A nanobody against a HigA family antidote protein

Target, an addiction module antidote protein from the Telluria group: MRTRLEEIHPGEILLAEFLQPLGLTISQLAQEIEVGQEVLATVVDRREAITADLAQRLGKRFKVSAQFWLNLQAEYDKRMLLGHLLP

Starting nanobody (VHH): QVQLQESGGGLVQAGGSLRLSCAASGSIGSILLWTWYRQAPGKQREWVATMESSGVTSYASSVEGRFTLSRDNAKNTVYLQMNSLKPEDTAVYYCNLLDLRGSYWGQGTQVTVSS

Residues are numbered sequentially along each chain, not by an antibody scheme. The site comprises target residues I13, A16, E17, F18, P21, L22, F68, L72, E75 and R79 in helices, and I8, K63, V64 and S65 in loops. All structures and binding effects described here come from computation rather than experiment.

At the start, the nanobody's L33 in CDR1 rests against target F68. In CDR2, E52 and S58 engage the target's K63–S65 loop, while in CDR3, L98 and S103 meet target I13 and E17. Framework residues also take part: Y37, Q44 and W105 address the target around E17, P21 and L22, and W47 lies against K63. Each variant is built on and compared with the template, the best design up to that point. Substitutions are always in the nanobody.

Variant 1. E52→F, in CDR2, is predicted to be severely damaging. The glutamate lies against target V64 and S65 and hydrogen-bonds to the backbone and side chain of S65. Phenylalanine cannot form these bonds, a likely cause of the loss, although the variant yields no reliable binding geometry to inspect.

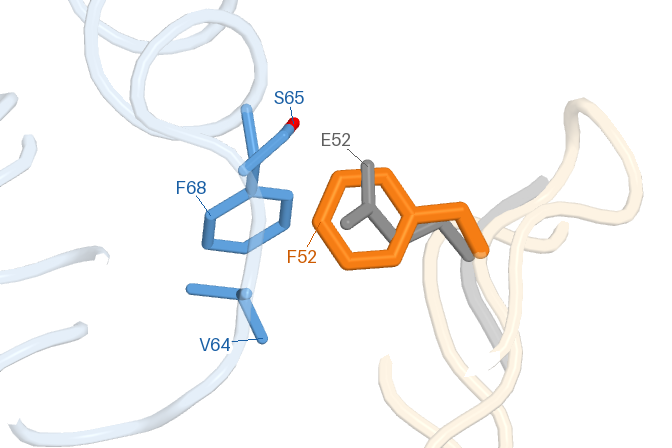
E52→F overlaid on the template's pose near target V64, S65 and F68, with the old side chain gray, the new one orange and target residues blue. The close-ups each come from a single predicted structure, whose polar contacts are dashed; the text goes by what most predictions agree on, which may be fewer bonds.

Variant 2. G29→A in CDR1 and L98→F in CDR3 are together expected to hurt greatly. Position 29 has no lasting target contact with either residue, and F98 meets target I13 and E17 as leucine does. Elsewhere, the nanobody's E52 loses its close fit against target S65. The pair alone cannot show which substitution is responsible.

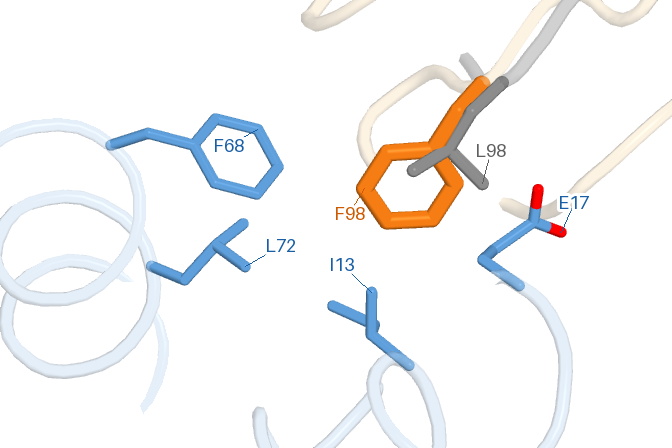
L98→F with target I13, E17, F68 and L72.

Variant 3. L98→F by itself is computed to be unfavorable, though less so than the pair. Contact with target I13 and E17 persists, so no lost partner explains the result. A flat, rigid ring may fit this surface less well than a branched aliphatic chain.

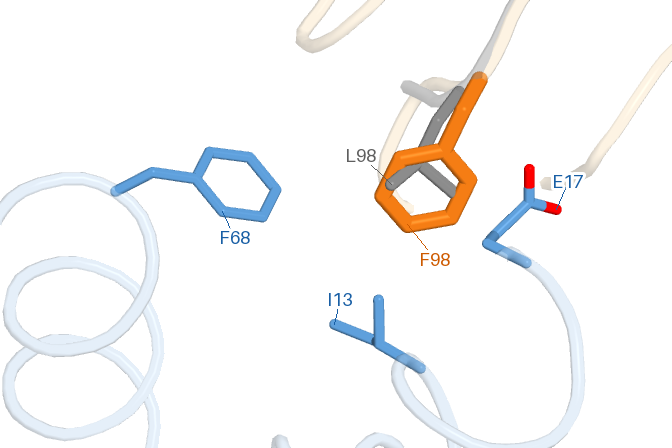
L98→F with target I13, E17 and F68.

Variant 4. S103→R, in CDR3, is expected to hurt. Serine hydrogen-bonds to target E17, whereas arginine forms a salt bridge with it and bonds to its backbone. The nanobody moves, however: L32 and L100 gain contact with target L72 and I8, but Y37 loses its bond to E17, and both Y37 and W105 leave P21. Accommodating the long side chain appears to cost more than the charge pair returns.

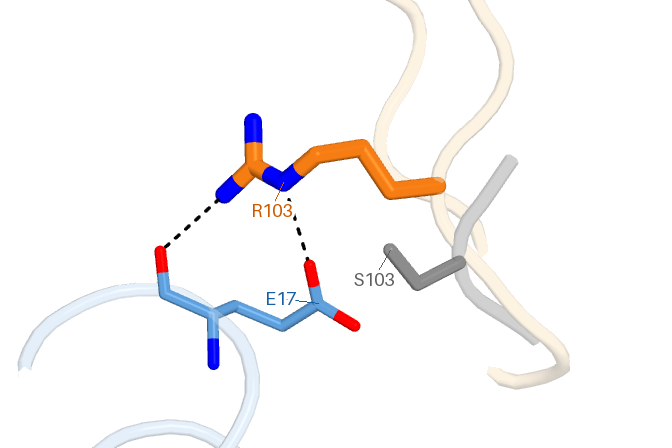
S103→R with target E17.

Variant 5. For L32→A, in CDR1, the computed effect is unfavorable. Leucine only grazes target F68 and L72, and alanine keeps no persistent contact. As the nanobody resettles, its I31 reaches target F68 and its W105 parts from P21. Even a marginal hydrophobic contact may help to set the binding orientation.

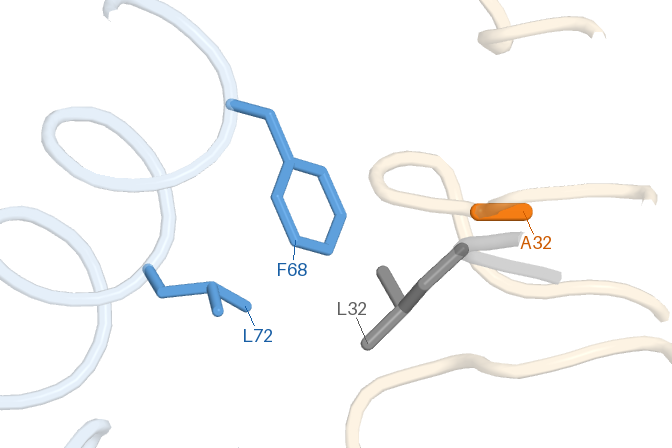
L32→A with target F68 and L72.

Variant 6. E52→W is expected to hurt severely. As with phenylalanine, no dependable complex emerges. The bulky indole cannot accept hydrogen bonds as the carboxylate does, so both aromatic variants suggest that target S65 needs a smaller, polar partner.

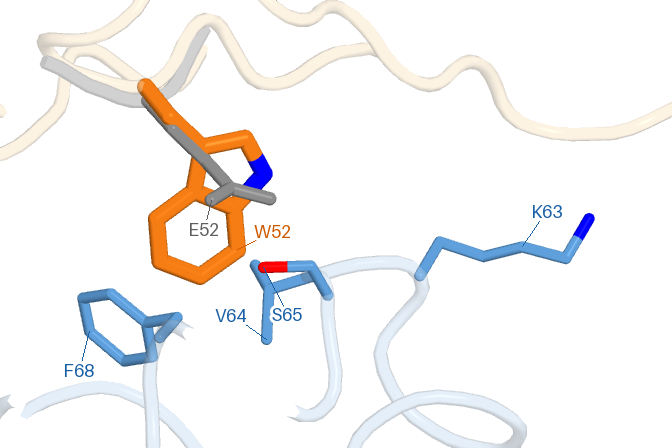
E52→W overlaid on the template's pose near target K63, V64, S65 and F68.

Variant 7. V56→A, in CDR2, is predicted to be advantageous, and this variant becomes the template. Neither residue is in sustained contact with the target, so contacts do not explain the gain. An indirect effect on the loop bearing the nanobody's E52 and S58 is possible.

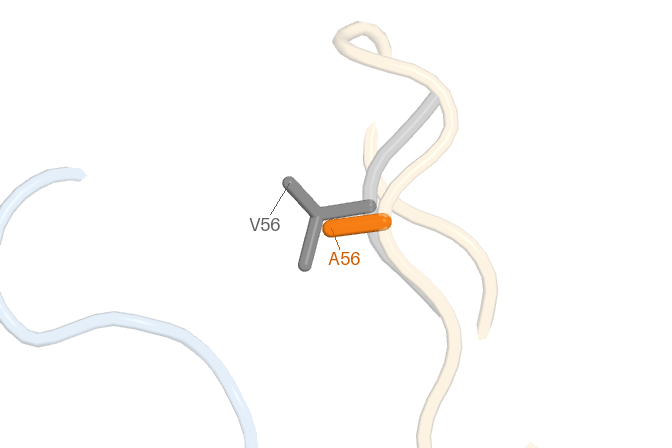
V56→A, with no target residue close enough to be drawn.

Variant 8. L98→N with Y104→F, both in CDR3, is computed to be strongly unfavorable. Asparagine keeps contact with target E17 but gives up I13, and F104 lacks the tyrosine's faint contact with target M1. The nanobody repositions, bringing L32 against target I13, F68 and L72 while Y37 loses E17, P21 and L22. Removing a nonpolar partner from I13 is a plausible cause, but the substitutions are not separated.

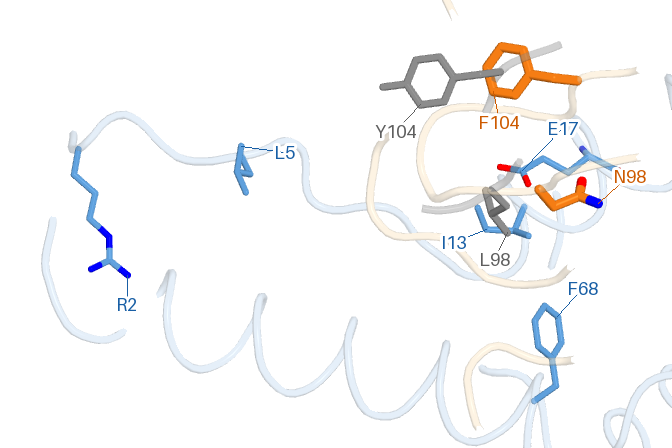
L98→N and Y104→F with target R2, L5, I13, E17 and F68.

Variant 9. L32→I is predicted to be damaging. Isoleucine sits more firmly against target F68 and L72 than leucine does, yet the nanobody's E52 no longer fits closely against target S65. Since alanine also fares worse, the shape of leucine may matter more than the amount of contact made here.

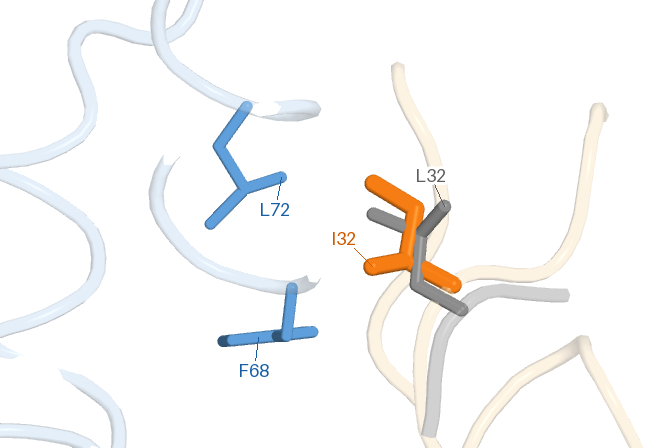
L32→I with target F68 and L72.

Variant 10. G29→A alone is predicted to be tolerated, with essentially no change, and is not carried forward. Neither residue holds a contact with the target. The added methyl group seems harmless in this template, leaving the extra penalty in variant 2 unexplained.

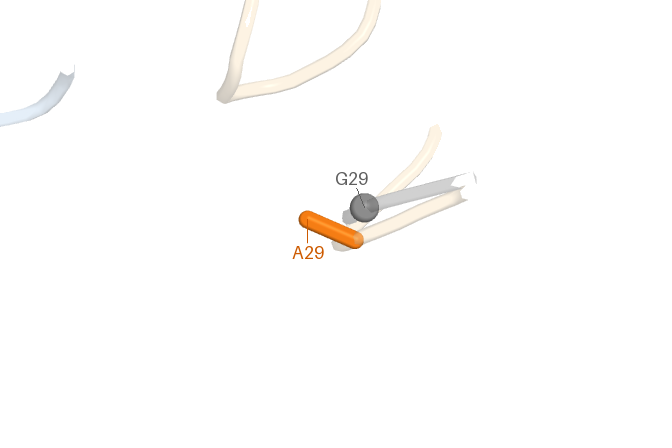
G29→A, with no target residue near enough to be shown.

Variant 11. R101→M, in CDR3, is computed to be neutral, and the template keeps arginine. That residue brushes target R4 and L5, while methionine brushes T3 and I8. Exchanging one glancing contact for another suggests that the charge contributes little at this edge of the interface.

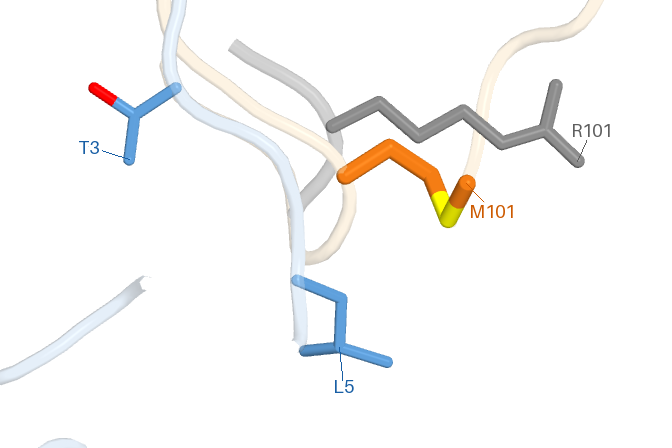
R101→M with target T3 and L5.

Variant 12. S58→L, in CDR2, is expected to hurt badly. Serine lies against target K63 and hydrogen-bonds to its backbone; leucine touches K63 and V64 but cannot make that bond. The nanobody's L32 gains target L72, while its Y37, E52 and W105 lose contact with L22, V64 and P21, respectively. Added nonpolar bulk seems a poor substitute for the hydroxyl.

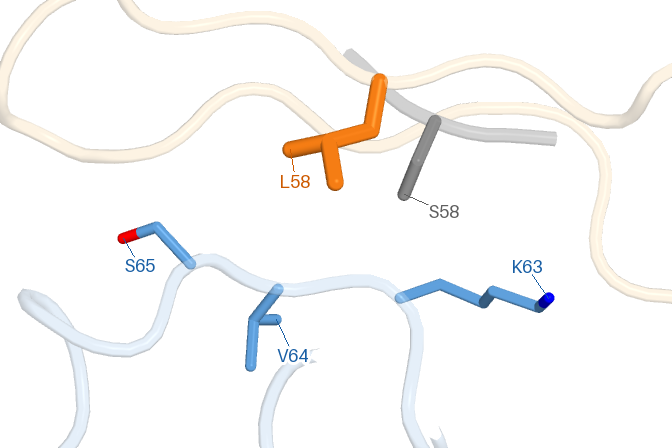
S58→L with target K63, V64 and S65.

Variant 13. The combination of T50→I in CDR2 and L98→A in CDR3 is predicted to be damaging. Threonine just reaches target V64, whereas isoleucine settles against both F18 and V64, and the nanobody's L32 gains target L72. A98 retains E17 but loses I13. That loss may outweigh the gains, although neither substitution is tested alone.

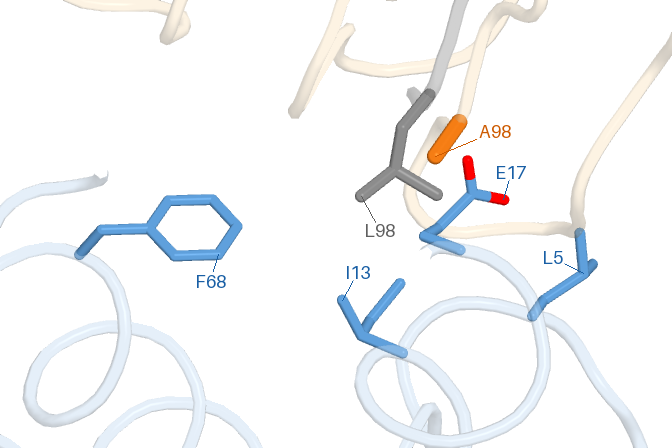
L98→A with target L5, I13, E17 and F68.

Variant 14. L100→P, in CDR3, is computed to be unfavorable. Leucine rests against target I8 in this template, and proline hardly reaches it. The smaller hydrophobic contact, or proline's constraint on the loop backbone, could account for the decline.

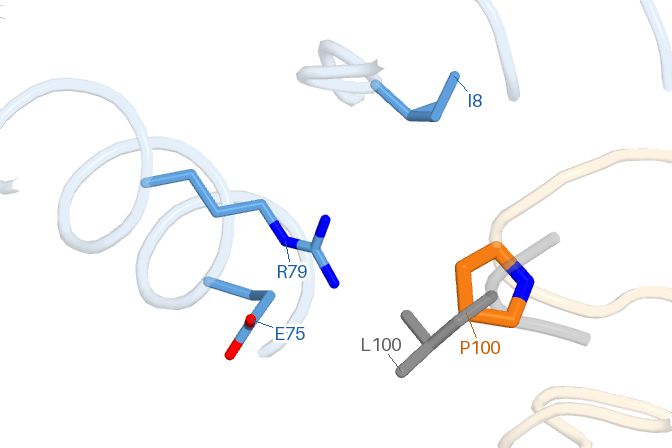
L100→P with target I8, E75 and R79.

Variant 15. With S103→N, the predicted damage is large. Asparagine still hydrogen-bonds to target E17, and the nanobody's L100 even gains contact with target R79, so the contacts offer no explanation. As with arginine, a longer side chain may bond to E17 only in a less suitable geometry.

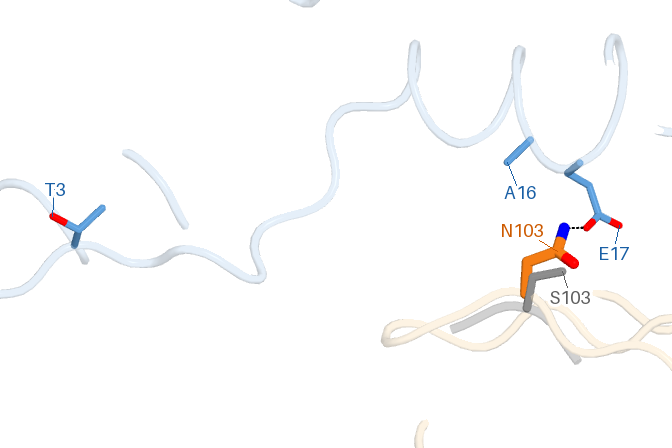
S103→N with target T3, A16 and E17.

Variant 16. L98→K is expected to hurt. Lysine bonds to the backbone of target E17 and lies along E17 and F18, but abandons I13. The nanobody reorients: L32 meets target I13 and F68, R101 meets L5, and Y37 loses E17, P21 and L22. The resemblance to variant 8 suggests that a polar residue at 98 unsettles the framework contacts.

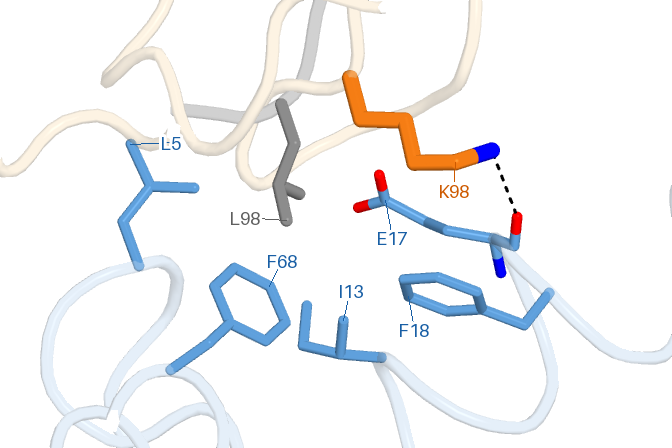
L98→K with target L5, I13, E17, F18 and F68.

Variant 17. S58→V together with S103→G is computed to be unfavorable. Valine stays against target K63 without the backbone hydrogen bond, and glycine trades the bond to target E17 for a faint touch. Each substitution removes a bonding hydroxyl, so either or both may be responsible.

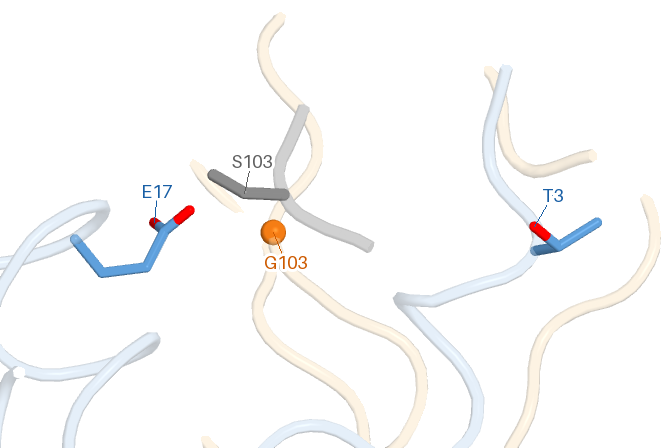
S103→G with target T3 and E17.

Variant 18. S103→T with Y104→N is expected to help, and both enter the template. Threonine preserves the hydrogen bond to target E17 with a short, hydroxyl-bearing side chain, while N104 gives up the tyrosine's slight contact with target M1. No new contact accounts for the gain, and it cannot be assigned to either substitution alone.

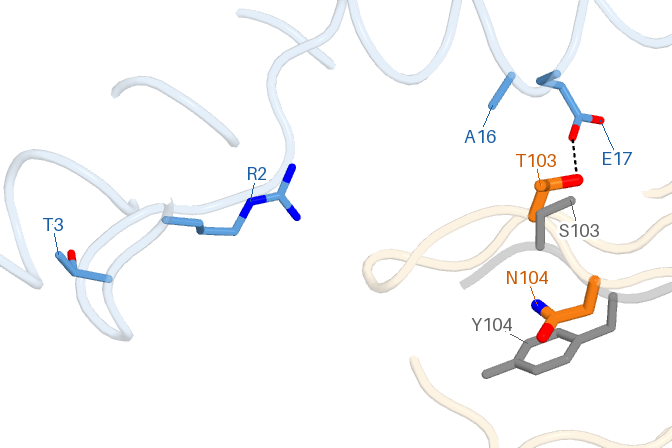
S103→T and Y104→N with target R2, T3, A16 and E17.

The best design overall carries V56→A, S103→T and Y104→N. It is predicted to be far more favorable than the start, with moderate confidence in the modelled interface.

Final nanobody: QVQLQESGGGLVQAGGSLRLSCAASGSIGSILLWTWYRQAPGKQREWVATMESSGATSYASSVEGRFTLSRDNAKNTVYLQMNSLKPEDTAVYYCNLLDLRGTNWGQGTQVTVSS

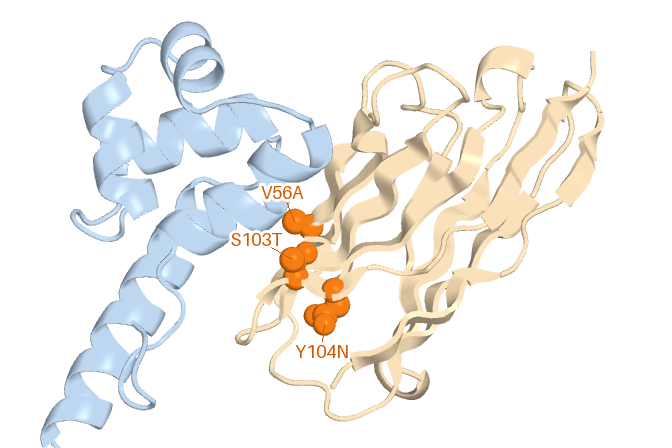
The whole final complex, with the target pale blue, the nanobody pale orange and side chains that differ from the start as orange spheres.

For this target, the predictions favor a hydrophobic center bordered by compact hydrogen-bonding groups. In the final model, the nanobody's L33 covers target F18, V64 and F68, and its L98 covers I13, E17 and F68; no replacement tried at 98 matches leucine. The framework supplies aromatic side chains: Y37 against target P21 and L22 with a bond to the E17 backbone, W105 against P21, and W47 against K63. These aromatics and L33 are never varied, so their importance is inferred from contacts.

The favored polar partners are glutamate at 52 for target S65, serine at 58 for the K63 backbone, and threonine or serine at 103 for E17. Leucine is preferred at 32 and 100, and alanine over valine at 56, while 29 and 101 tolerate the substitutions tried singly. The predictions argue against aromatics at 52, nonpolar residues at 58, longer side chains at 103, and local gains in contact that draw Y37 or W105 away from the target.